# Building a three-helix binder for a NUDIX domain protein, trial by trial

The surface this binder covers is a mixed one. Greasy side chains from neighbouring strands form its middle, an aromatic-rich loop rises at one side, and scattered charges sit around the edge. It belongs to a NUDIX domain-containing protein from Bacillota, a member of a family best known for hydrolysing nucleoside diphosphate compounds.

Target sequence: MNNLIRIGVGALVQDDCNRILLVKHGYRSYWYDRWILPGGMLEPGETLVDCAKREVFEETGLEVVIGPHLITFERIVKTETGVILHVVYVDFWARAIGGILAPGDDVGEAMWAKVEELSKLWPAIHEDTQIILRAANLLPLMHGDRDGDR

The binder is a 71-residue minibinder made of three helices.

Starting binder sequence: MSLSELIKLFKEVLEEAKETKDLKEFDKQSIDYVSKIVELVEKTDDEKLKKEADEIFQEMMKTYEELEKQQ

Backbone model:
């Protein structure tokens, strides 16, 4: 069996204080101690929006409103014997509306990161998450930041 | 974490899946591990590690087959 076509759904969650929500996967998911957006795999019978809400809540304890689509991209892995991984990642804008931030079972850390501090965090942010943040125009140096400006 | 360490951890995931027989959890973990291992394989010229990664992918597919038969 190599029918590994999955839909990964994530959310760029913002609050009213110009912060975005980042997580690190914990003990069983060794993603290089890199910050990522909350998210997970679509389950049969749920919409993309419901998946995004569920995953944010499971991982962080926060309730969110899912906004418009942000970006879709793919990961496909082929070997000589066929396709062993095929994931389509769909990410949405989102806004926090409730709950208390508390990392879930498979999440080791969760934090609100200030958008203006993303340049300091950038090396610790996973490359896939960097792609998503770039699509959101949240690149610190590209998002209106200039030499000598605050 | 190095590619070698990631492969070792994924082997533990495979063994655990054979004991728990939890296909859904195994699938979630496999997606994470394969994605990361491939990223590191693309960055290395170490042919031994590339072969080890290919071997663990073959074991993963065999584990899927075993678990699917038990569903």
């Amino acid at each position: 069996m190599n029918n590994l076509i999955r839909i990964g759904v994530g959310a760029l969650v913002q609050d009213d204080c110009n912060r975005i929500l980042l997580v690190k996967h914990g003990y069983r998911s060794y993603w290089y101690d890199r910050w990522i957006l909350p998210g997970g795999m679509l389950e049969p019978g749920e919409t993309l929006v419901d998946c995004a809400k569920r995953e944010v809540f499971e991982e962080t304890g926060l309730e969110v409103v899912i906004g418009p689509h942000l970006i879709t991209f793919e990961r496909i892995v082929k070997t000589e014997t066929g396709v062993i991984l095929h994931v389509v990642y769909v990410d949405f804008w989102a806004r926090a509306i409730g709950g208390i931030l508390a990392p879930g079972d498979d999440v080791g850390e969760a934090m609100w990161a200030k958008v203006e501090e993303l340049s300091k965090l950038w090396p610790a942010i996973h490359e896939d998450t960097q792609i998503i943040l770039r699509a959101a125009n949240l690149l610190p140096l590209m998002h209106g930041d200039r030499d000598g400006d605050r | 974490m190095s590619l070698s360490e990631l492969i070792k951890l994924f082997k533990e995931v495979l063994e655990e899946a054979k004991e728990t027989k939890d296909l859904k959890e195994f699938d979630k973990q496999s997606i994470d591990y394969v994605s990361k291992i491939v990223e590191l394989v693309e960055k290395t010229d170490d042919e031994k590690l590339k072969k080890e990664a290919d071997e663990i992918f073959q074991e993963m597919m065999k584990t899927y087959e075993e678990l699917e038969k038990q569903q």

On the target, the greasy middle includes M41, V77, I84 and L85. The loop carries Y30, W31 and Y32, and the charges include R6 and E127. In the starting design, the binder's helix 2 does much of the work: I31 and V34 cover L85, D27 forms a salt bridge with R6, and K43 forms one with E127. Helix 3 brings F57 and M61 to I84, while M1, L6 and L9 rest against Y30.

All structures and outcomes below are computer estimates, not measurements, and whether any of these designs really binds is unknown. Each trial is compared with the working design, the best version so far.

## 1. D32->H/K36->Q

What happens when two charged helix 2 residues facing the aromatic loop become histidine and glutamine?

Prediction: no real change, so the working design stays as it is. D32 made only faint contact with the target's S29 and W31; H32 rests against H25 instead. K36 lay along W31 and Y32, and Q36 keeps only Y32. Binder residue Q29 also picks up Y27. One plausible reading is that contacts lost and gained roughly cancel.

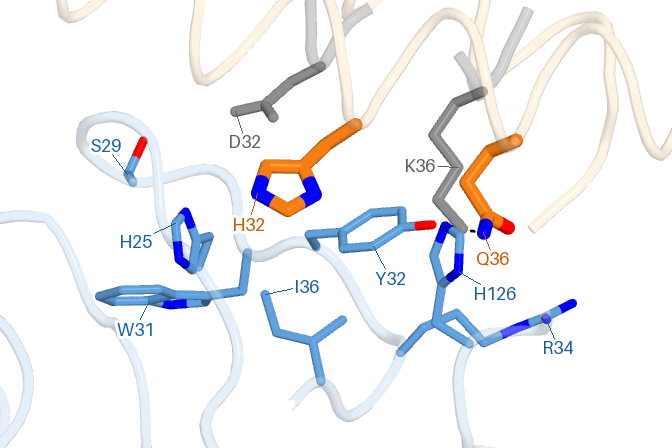
Close-up of K36->Q and D32->H, with the old side chain gray, the new one orange and the target's residues blue, including H25, S29, W31 and Y32. Dashes in these pictures mark polar contacts in a single prediction; a bond that most other predictions lack is treated as absent in the text.

## 2. M1->P/E39->S

Can the binder's first residue become proline while helix 2 gives up an acid at position 39?

Prediction: level with the working design, which is retained. P1 still touches the target's Y30, as M1 did. E39 sat near the target's E127 and D128, acid facing acid; S39 has no lasting contact. Removing that likely repulsion might be expected to help, but S39 puts nothing in its place. V34 gains contact with V77, also without a visible benefit.

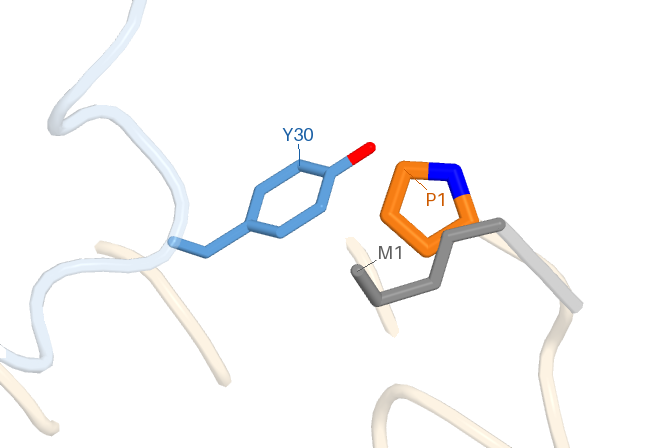
Close-up of M1->P near the target's Y30, with the old binder laid onto the new pose.

## 3. E16->R/F57->L

Does the design tolerate a charge reversal on helix 1 together with a smaller side chain on helix 3?

Prediction: this pair comes out behind, and neither mutation is kept. E16 had no steady partner on the target, while F57 covered I84. The model doesn't settle on a reliable placement for the mutated binder, so its contacts can't explain the loss or divide the blame between the two changes.

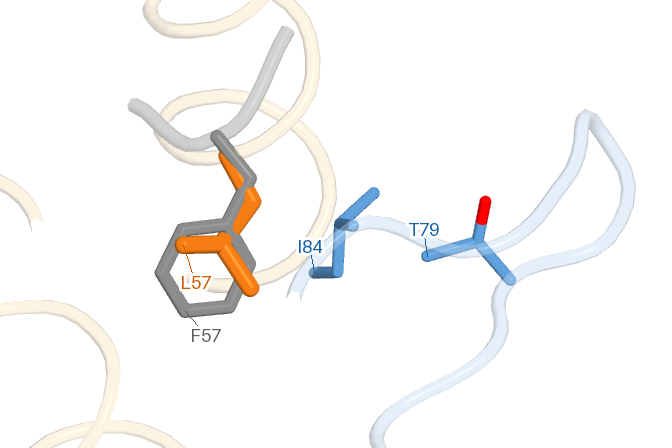
Close-up of F57->L beside the target's T79 and I84.

## 4. D27->Y/I31->V

Could an aromatic residue replace the acid at helix 2 position 27 while position 31 is trimmed to valine?

Prediction: binding is expected to stay about where it was, and the working design doesn't change. D27 loses its salt bridge with the target's R6, but Y27 touches R6, M41, L85 and V87, and its side chain hydrogen-bonds to the backbone of H86. V31 keeps L85 and gives up R6 and M41. The binder also shifts. The broad contact of a tyrosine may offset the lost charge pair and the smaller valine.

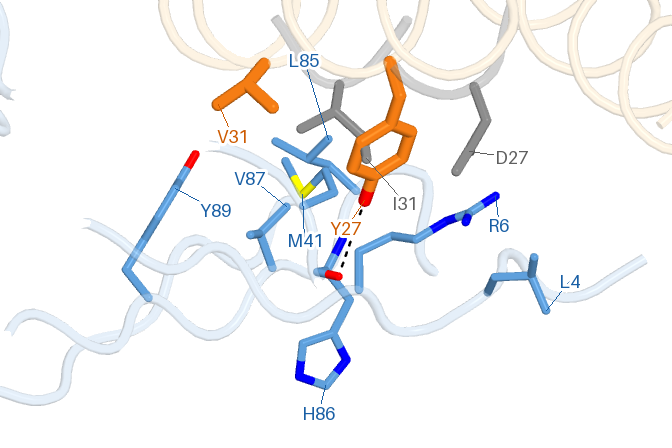
Close-up of I31->V and D27->Y, with the target's R6, M41, L85, H86 and V87 among the residues drawn.

## 5. L3->V/L40->Q

What do a trimmed helix 1 residue and a polar swap on helix 2 do together?

Prediction: nothing noticeable, and the working design carries on unaltered. Position 3 has no steady target contact before or after. L40 rested on the target's Y32, and Q40 loses that contact. The even result suggests that this touch at the rim contributes little in the model.

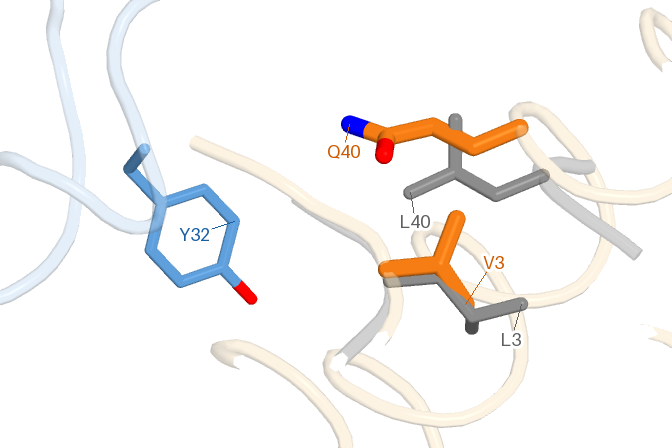
Close-up of L40->Q and L3->V, with the target's Y32.

## 6. K36->T/E68->Q

Can helix 2 carry a short threonine at position 36 while helix 3 loses a charge near its end?

Prediction: the pair ranks evenly with the working design and is not adopted. K36 leaves W31 and Y32, and T36 touches Y30 instead. E68 lay against the target's M1; Q68 has no steady contact. Elsewhere, D27 adds contact with R6, I31 with V87 and V34 with V77. These extra greasy contacts may make up for what the two mutated positions lose.

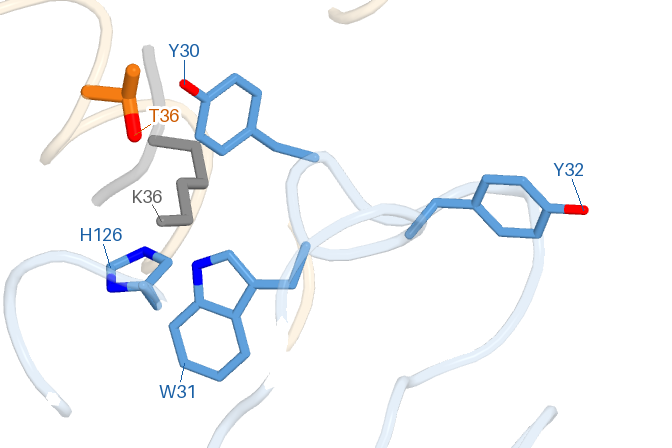
Close-up of K36->T near the target's Y30, W31, Y32 and H126.

## 7. D32->Q/M61->H

How does the binder fare with a neutral amide at helix 2 position 32 and a histidine at helix 3 position 61?

Prediction: a loss of binding, so both mutations are dropped. D32 had only light contact with the target's S29 and W31, while M61 covered M1, N2 and I84. A more polar histidine looks a poor match for greasy I84, but that is a guess: the new placement isn't reliable enough to show what either residue does.

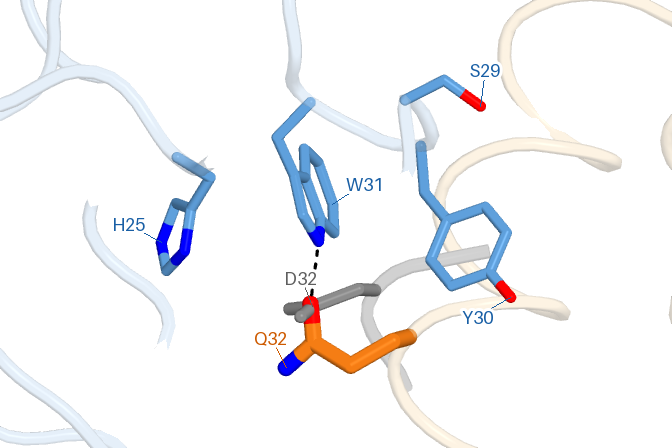
Close-up of D32->Q, with the target's H25, S29, Y30 and W31.

## 8. L9->V/K36->I

Would a smaller residue on helix 1 and a greasy one at helix 2 position 36 suit the aromatic loop?

Prediction: no meaningful difference, leaving the working design in place. L9 had contacted the target's Y30; the shorter V9 only grazes Y27. I36 keeps Y32 but loses W31. D27 gains contact with R6, and Q29 with Y27. The small gains and losses plausibly balance.

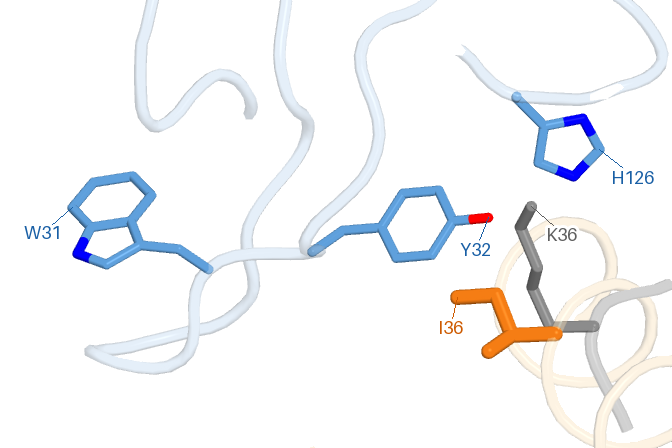
Close-up of K36->I near the target's W31, Y32 and H126.

## 9. E16->I/E25->R

What if two acids without steady target partners, one on helix 1 and one on helix 2, become isoleucine and arginine?

Prediction: about equal to the working design, which remains the reference. I16 still finds no partner. R25 reaches Y27 and the acidic D106, but only weakly. The binder shifts: K28 forms a salt bridge with the target's E59, Q29 meets Y27 and D27 meets R6, while I31 lets go of R6. Opposite charges could favor R25 near D106, though so light a contact may add little.

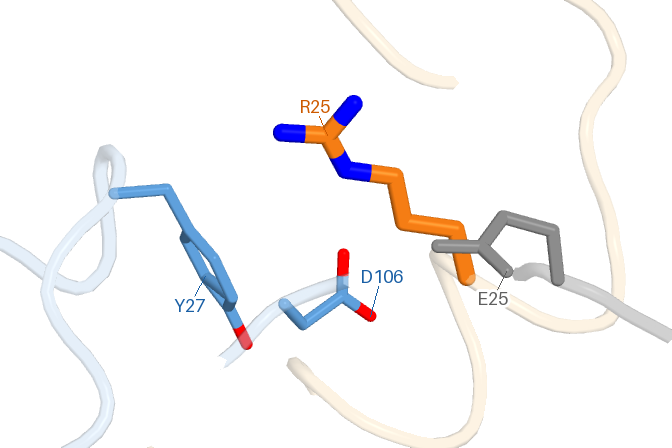
Close-up of E25->R with the target's Y27 and D106.

## 10. D32->H/Y64->G

Can histidine sit at helix 2 position 32 while helix 3 loses the whole side chain of Y64?

Prediction: the outcome is flat, and neither mutation moves forward. H32 has only light contact with H25 and Y32, where D32 had lightly met S29 and W31. Y64 rested on the target's M1, and glycine, with no side chain to offer, makes no steady contact. The binder shifts as well, and the contacts don't clearly explain why the loss at 64 costs nothing.

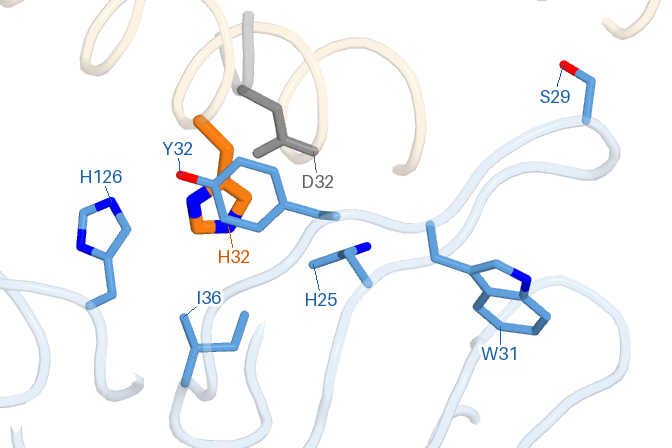
Close-up of D32->H, with the target's H25, S29, W31 and Y32 among the residues drawn.

## 11. L9->Q/L40->F/F57->L

Do three simultaneous swaps, one on each helix, work as a set?

Prediction: they are expected to diminish binding, and the working design stays put. Before the change, L9 touched the target's Y30, L40 touched Y32 and F57 covered I84. No trustworthy placement emerges for the new version, so the contacts give no reason for the drop, and no single mutation can be blamed.

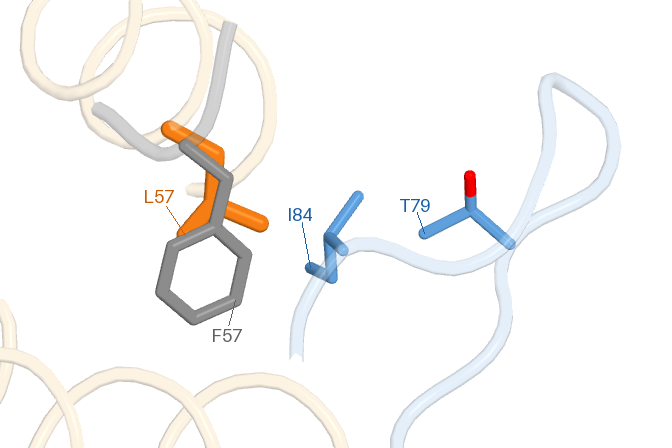
Close-up of F57->L beside the target's T79 and I84.

## 12. S35->L/K36->M

What do two neighbouring helix 2 positions do when both receive larger or greasier side chains in place of serine and lysine?

Prediction: a gain, and both mutations join the working design. S35 had only brushed L85 and Y89; L35 makes firm contact with Y30, R75 and L85. M36 trades W31 and Y32 for S29 and Y30. The pose shifts, bringing D32 to S29 and V34 to V77. Leucine's larger nonpolar side chain probably suits Y30 and L85, although the two mutations were not tested apart.

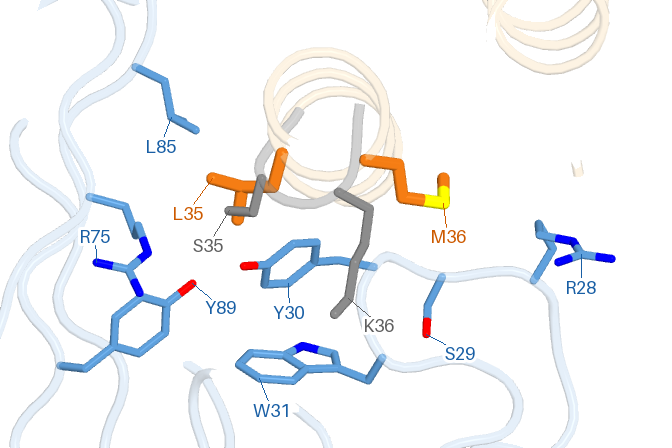
Close-up of K36->M and S35->L, with the target's S29, Y30, R75 and L85 among the residues drawn.

## 13. Q58->E/M61->L

How does helix 3 respond to an acid at position 58 and leucine at position 61?

Prediction: the pair comes out ahead and is carried forward. Q58 had scarcely met the target's T81, while E58 lies against it and hydrogen-bonds to both T79 and T81. L61 keeps the contacts M61 had with N2 and I84. V34 also gains I84. The polar link to two threonines is a likely contributor, but M61->L may share the credit.

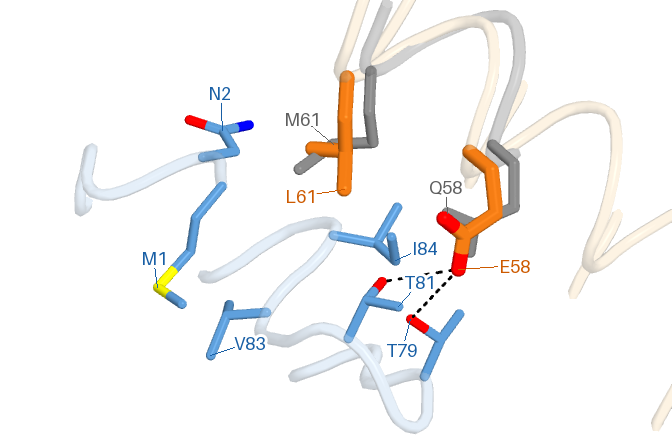
Close-up of M61->L and Q58->E, with the target's N2, T79, T81 and I84 among the residues drawn.

## 14. D32->H/F57->L

In this updated background, can position 32 take histidine and position 57 take leucine?

Prediction: a large loss, and the working design is left alone. H32 looks well placed: it touches S29, Y30 and W31 and keeps the side-chain hydrogen bond to the backbone of Y30 that D32 made. F57 had covered T79 and I84, whereas L57 only skims I84. E58 also loses its bond to T79, and M60 loses I84. Weaker cover on this strand may be part of the cause.

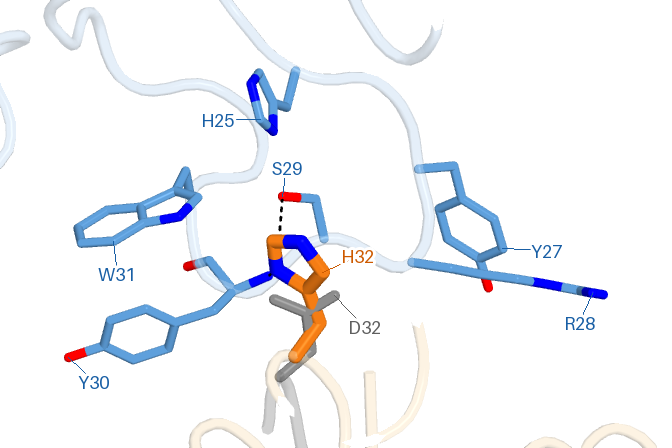
Close-up of D32->H, with the target's H25, Y27, R28, S29, Y30 and W31.

## 15. F57->Y/E58->I

Can helix 3 accept an added hydroxyl at position 57 and a greasy side chain at position 58?

Prediction: binding is expected to weaken, so F57 and E58 remain. Y57 holds on to T79 and I84. I58 still touches T81 but loses the hydrogen bonds to T79 and T81, which its nonpolar side chain can't make. That is a plausible reason for the drop, though the pose also shifts and pulls D32 and M36 away from S29.

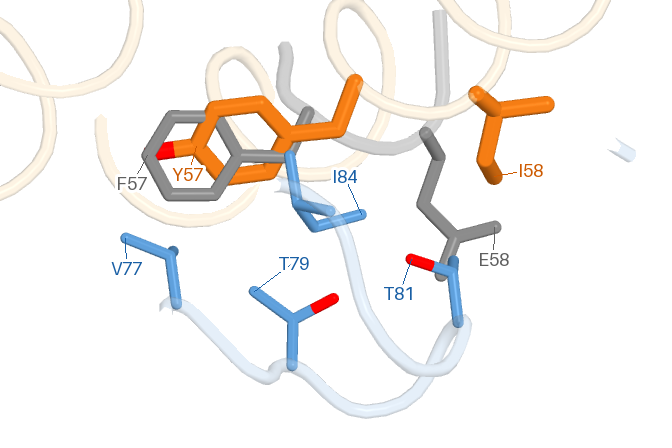
Close-up of F57->Y and E58->I, with the target's V77, T79, T81 and I84.

## 16. L35->I/F57->M

Will a differently branched residue at helix 2 position 35 work alongside methionine at helix 3 position 57?

Prediction: this version falls behind, and neither mutation is accepted. I35 keeps R75 and L85 but loses Y30. M57 keeps I84 but loses T79. New links appear, with E16 pairing with R28 and E39 hydrogen-bonding to H126, while M1 loses R28 and both D32 and M36 lose S29. Reduced contact at both mutated positions fits the result, without showing which matters more.

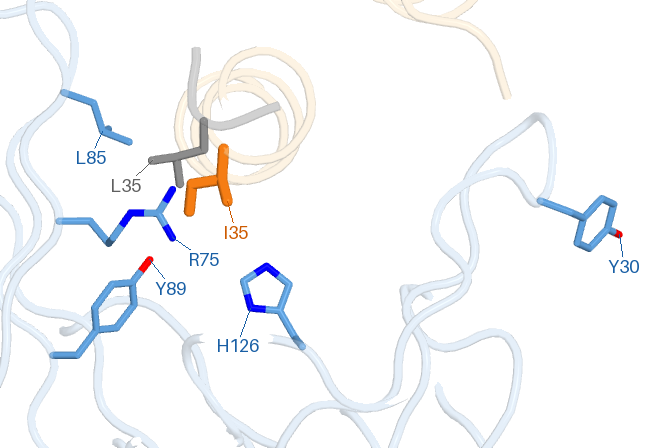
Close-up of L35->I, with the target's Y30, R75, L85, Y89 and H126.

## 17. L9->E/D32->H/V38->G

What comes of an acid on helix 1, histidine at position 32 and glycine at position 38, all at once?

Prediction: this trio is predicted to boost binding, and all three mutations enter the working design. L9 had no steady partner in this background; E9 hydrogen-bonds to Y27. H32 touches S29 and W31 and keeps the bond to the backbone of Y30. G38 nearly gives up V77. New salt bridges join E12 and E16 to R28, and K28 to D105. Those added opposite-charge pairs may outweigh the lost contacts, which include E58 with T79.

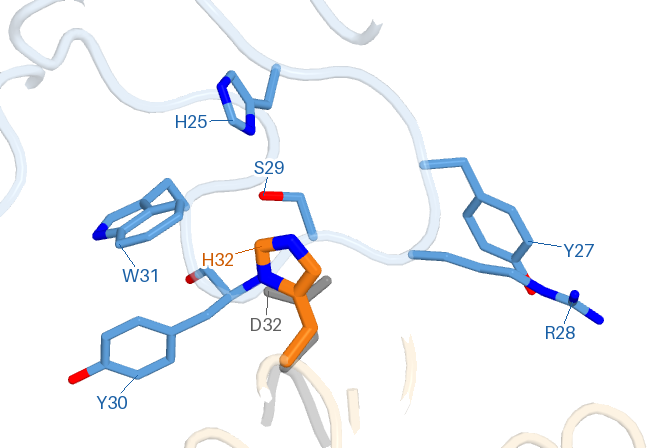
Close-up of D32->H, with the target's H25, Y27, R28, S29, Y30 and W31.

## 18. M36->F/G38->A

Does helix 2 gain from an aromatic ring at position 36 and a methyl group at position 38?

Prediction: the design slips behind, so M36 and G38 stay. F36 meets the same S29 and Y30 as M36, and A38 restores contact with V77. M1 and L61 also gain R28 and I84. Yet the salt bridges from E12 and E16 to R28, and from K28 to D105, all disappear. Losing those charge pairs is a reasonable suspect, not a proven cause.

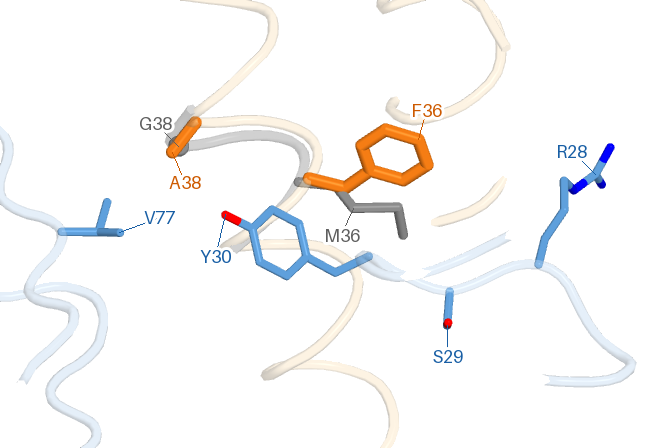
Close-up of M36->F and G38->A, with the target's R28, S29, Y30 and V77.

## 19. F57->L/E65->F

What if helix 3 takes leucine at position 57 and a large aromatic residue at position 65?

Prediction: a gain in binding, and both mutations are adopted. L57 holds both T79 and I84, as F57 did. E65 had hardly met the target's M1, while F65 covers N2, N3 and L4. E9 now forms a salt bridge with R28 and E58 regains its bond to T79, although E12 and E16 lose R28 and K24 loses E43. The broad, nonpolar phenylalanine probably suits L4, but the pair was not separated.

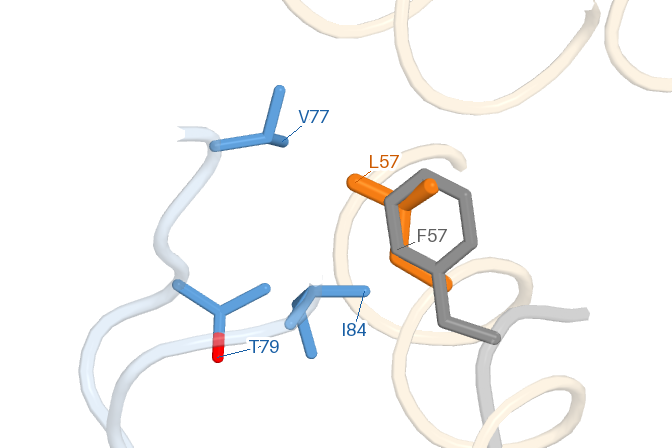
Close-up of F57->L, with the target's V77, T79 and I84.

## The finished design

The version from trial 19 is the best overall, with predicted binding far stronger than that of the starting design. It carries S35->L, K36->M, Q58->E, M61->L, L9->E, D32->H, V38->G, F57->L and E65->F.

Final binder sequence: MSLSELIKEFKEVLEEAKETKDLKEFDKQSIHYVLMIGELVEKTDDEKLKKEADEILEEMLKTYFELEKQQ

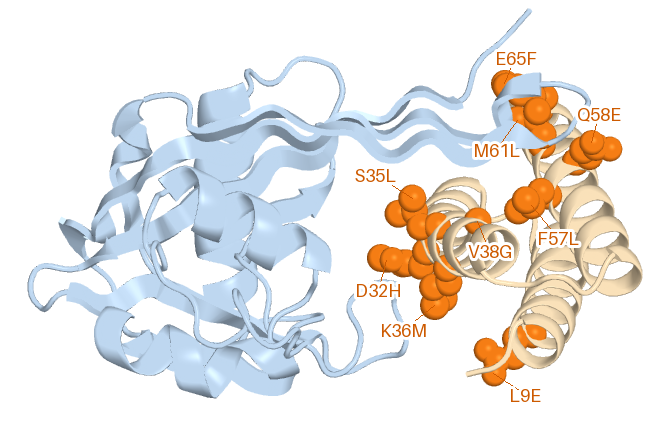
The whole final complex, with the target in pale blue, the binder in pale orange and the side chains that differ from the start shown as orange spheres.

## What this target wants from a binder

The predictions favor a greasy core on helix 2. I31, V34 and L35 cover the target's M41, V77, I84 and L85, and position 35 seems to want leucine: serine reached too little, and isoleucine lost Y30 in a pair that fell behind. Next door, methionine at 36 is the best choice seen. Glutamine, threonine and isoleucine changed little in the original background, and phenylalanine came out behind alongside G38->A.

On helix 3, the predictions favor an acid at 58 facing T79 and T81, leucine at 61 near L4 and I84, and phenylalanine at 65 over N2, N3 and L4. A greasy residue at 58 is best avoided. Position 57 needs a nonpolar side chain that keeps both T79 and I84, but its company matters: leucine was in three losing combinations before it appeared in a winning one with F65. Tyrosine and methionine there were also in losing pairs.

Around the edge, opposite charges are worth placing. D27 faces R6, E9 faces R28 and K28 faces D106 in the final model. Histidine at 32 can work beside S29 and W31, but its results ranged from a large loss to a gain depending on its partners. E39 still sits close to the acidic E127, although removing that acid brought no predicted benefit.

Most of these mutations were tested in groups, so the lessons are best read as likely preferences, to be checked one change at a time and then at the bench.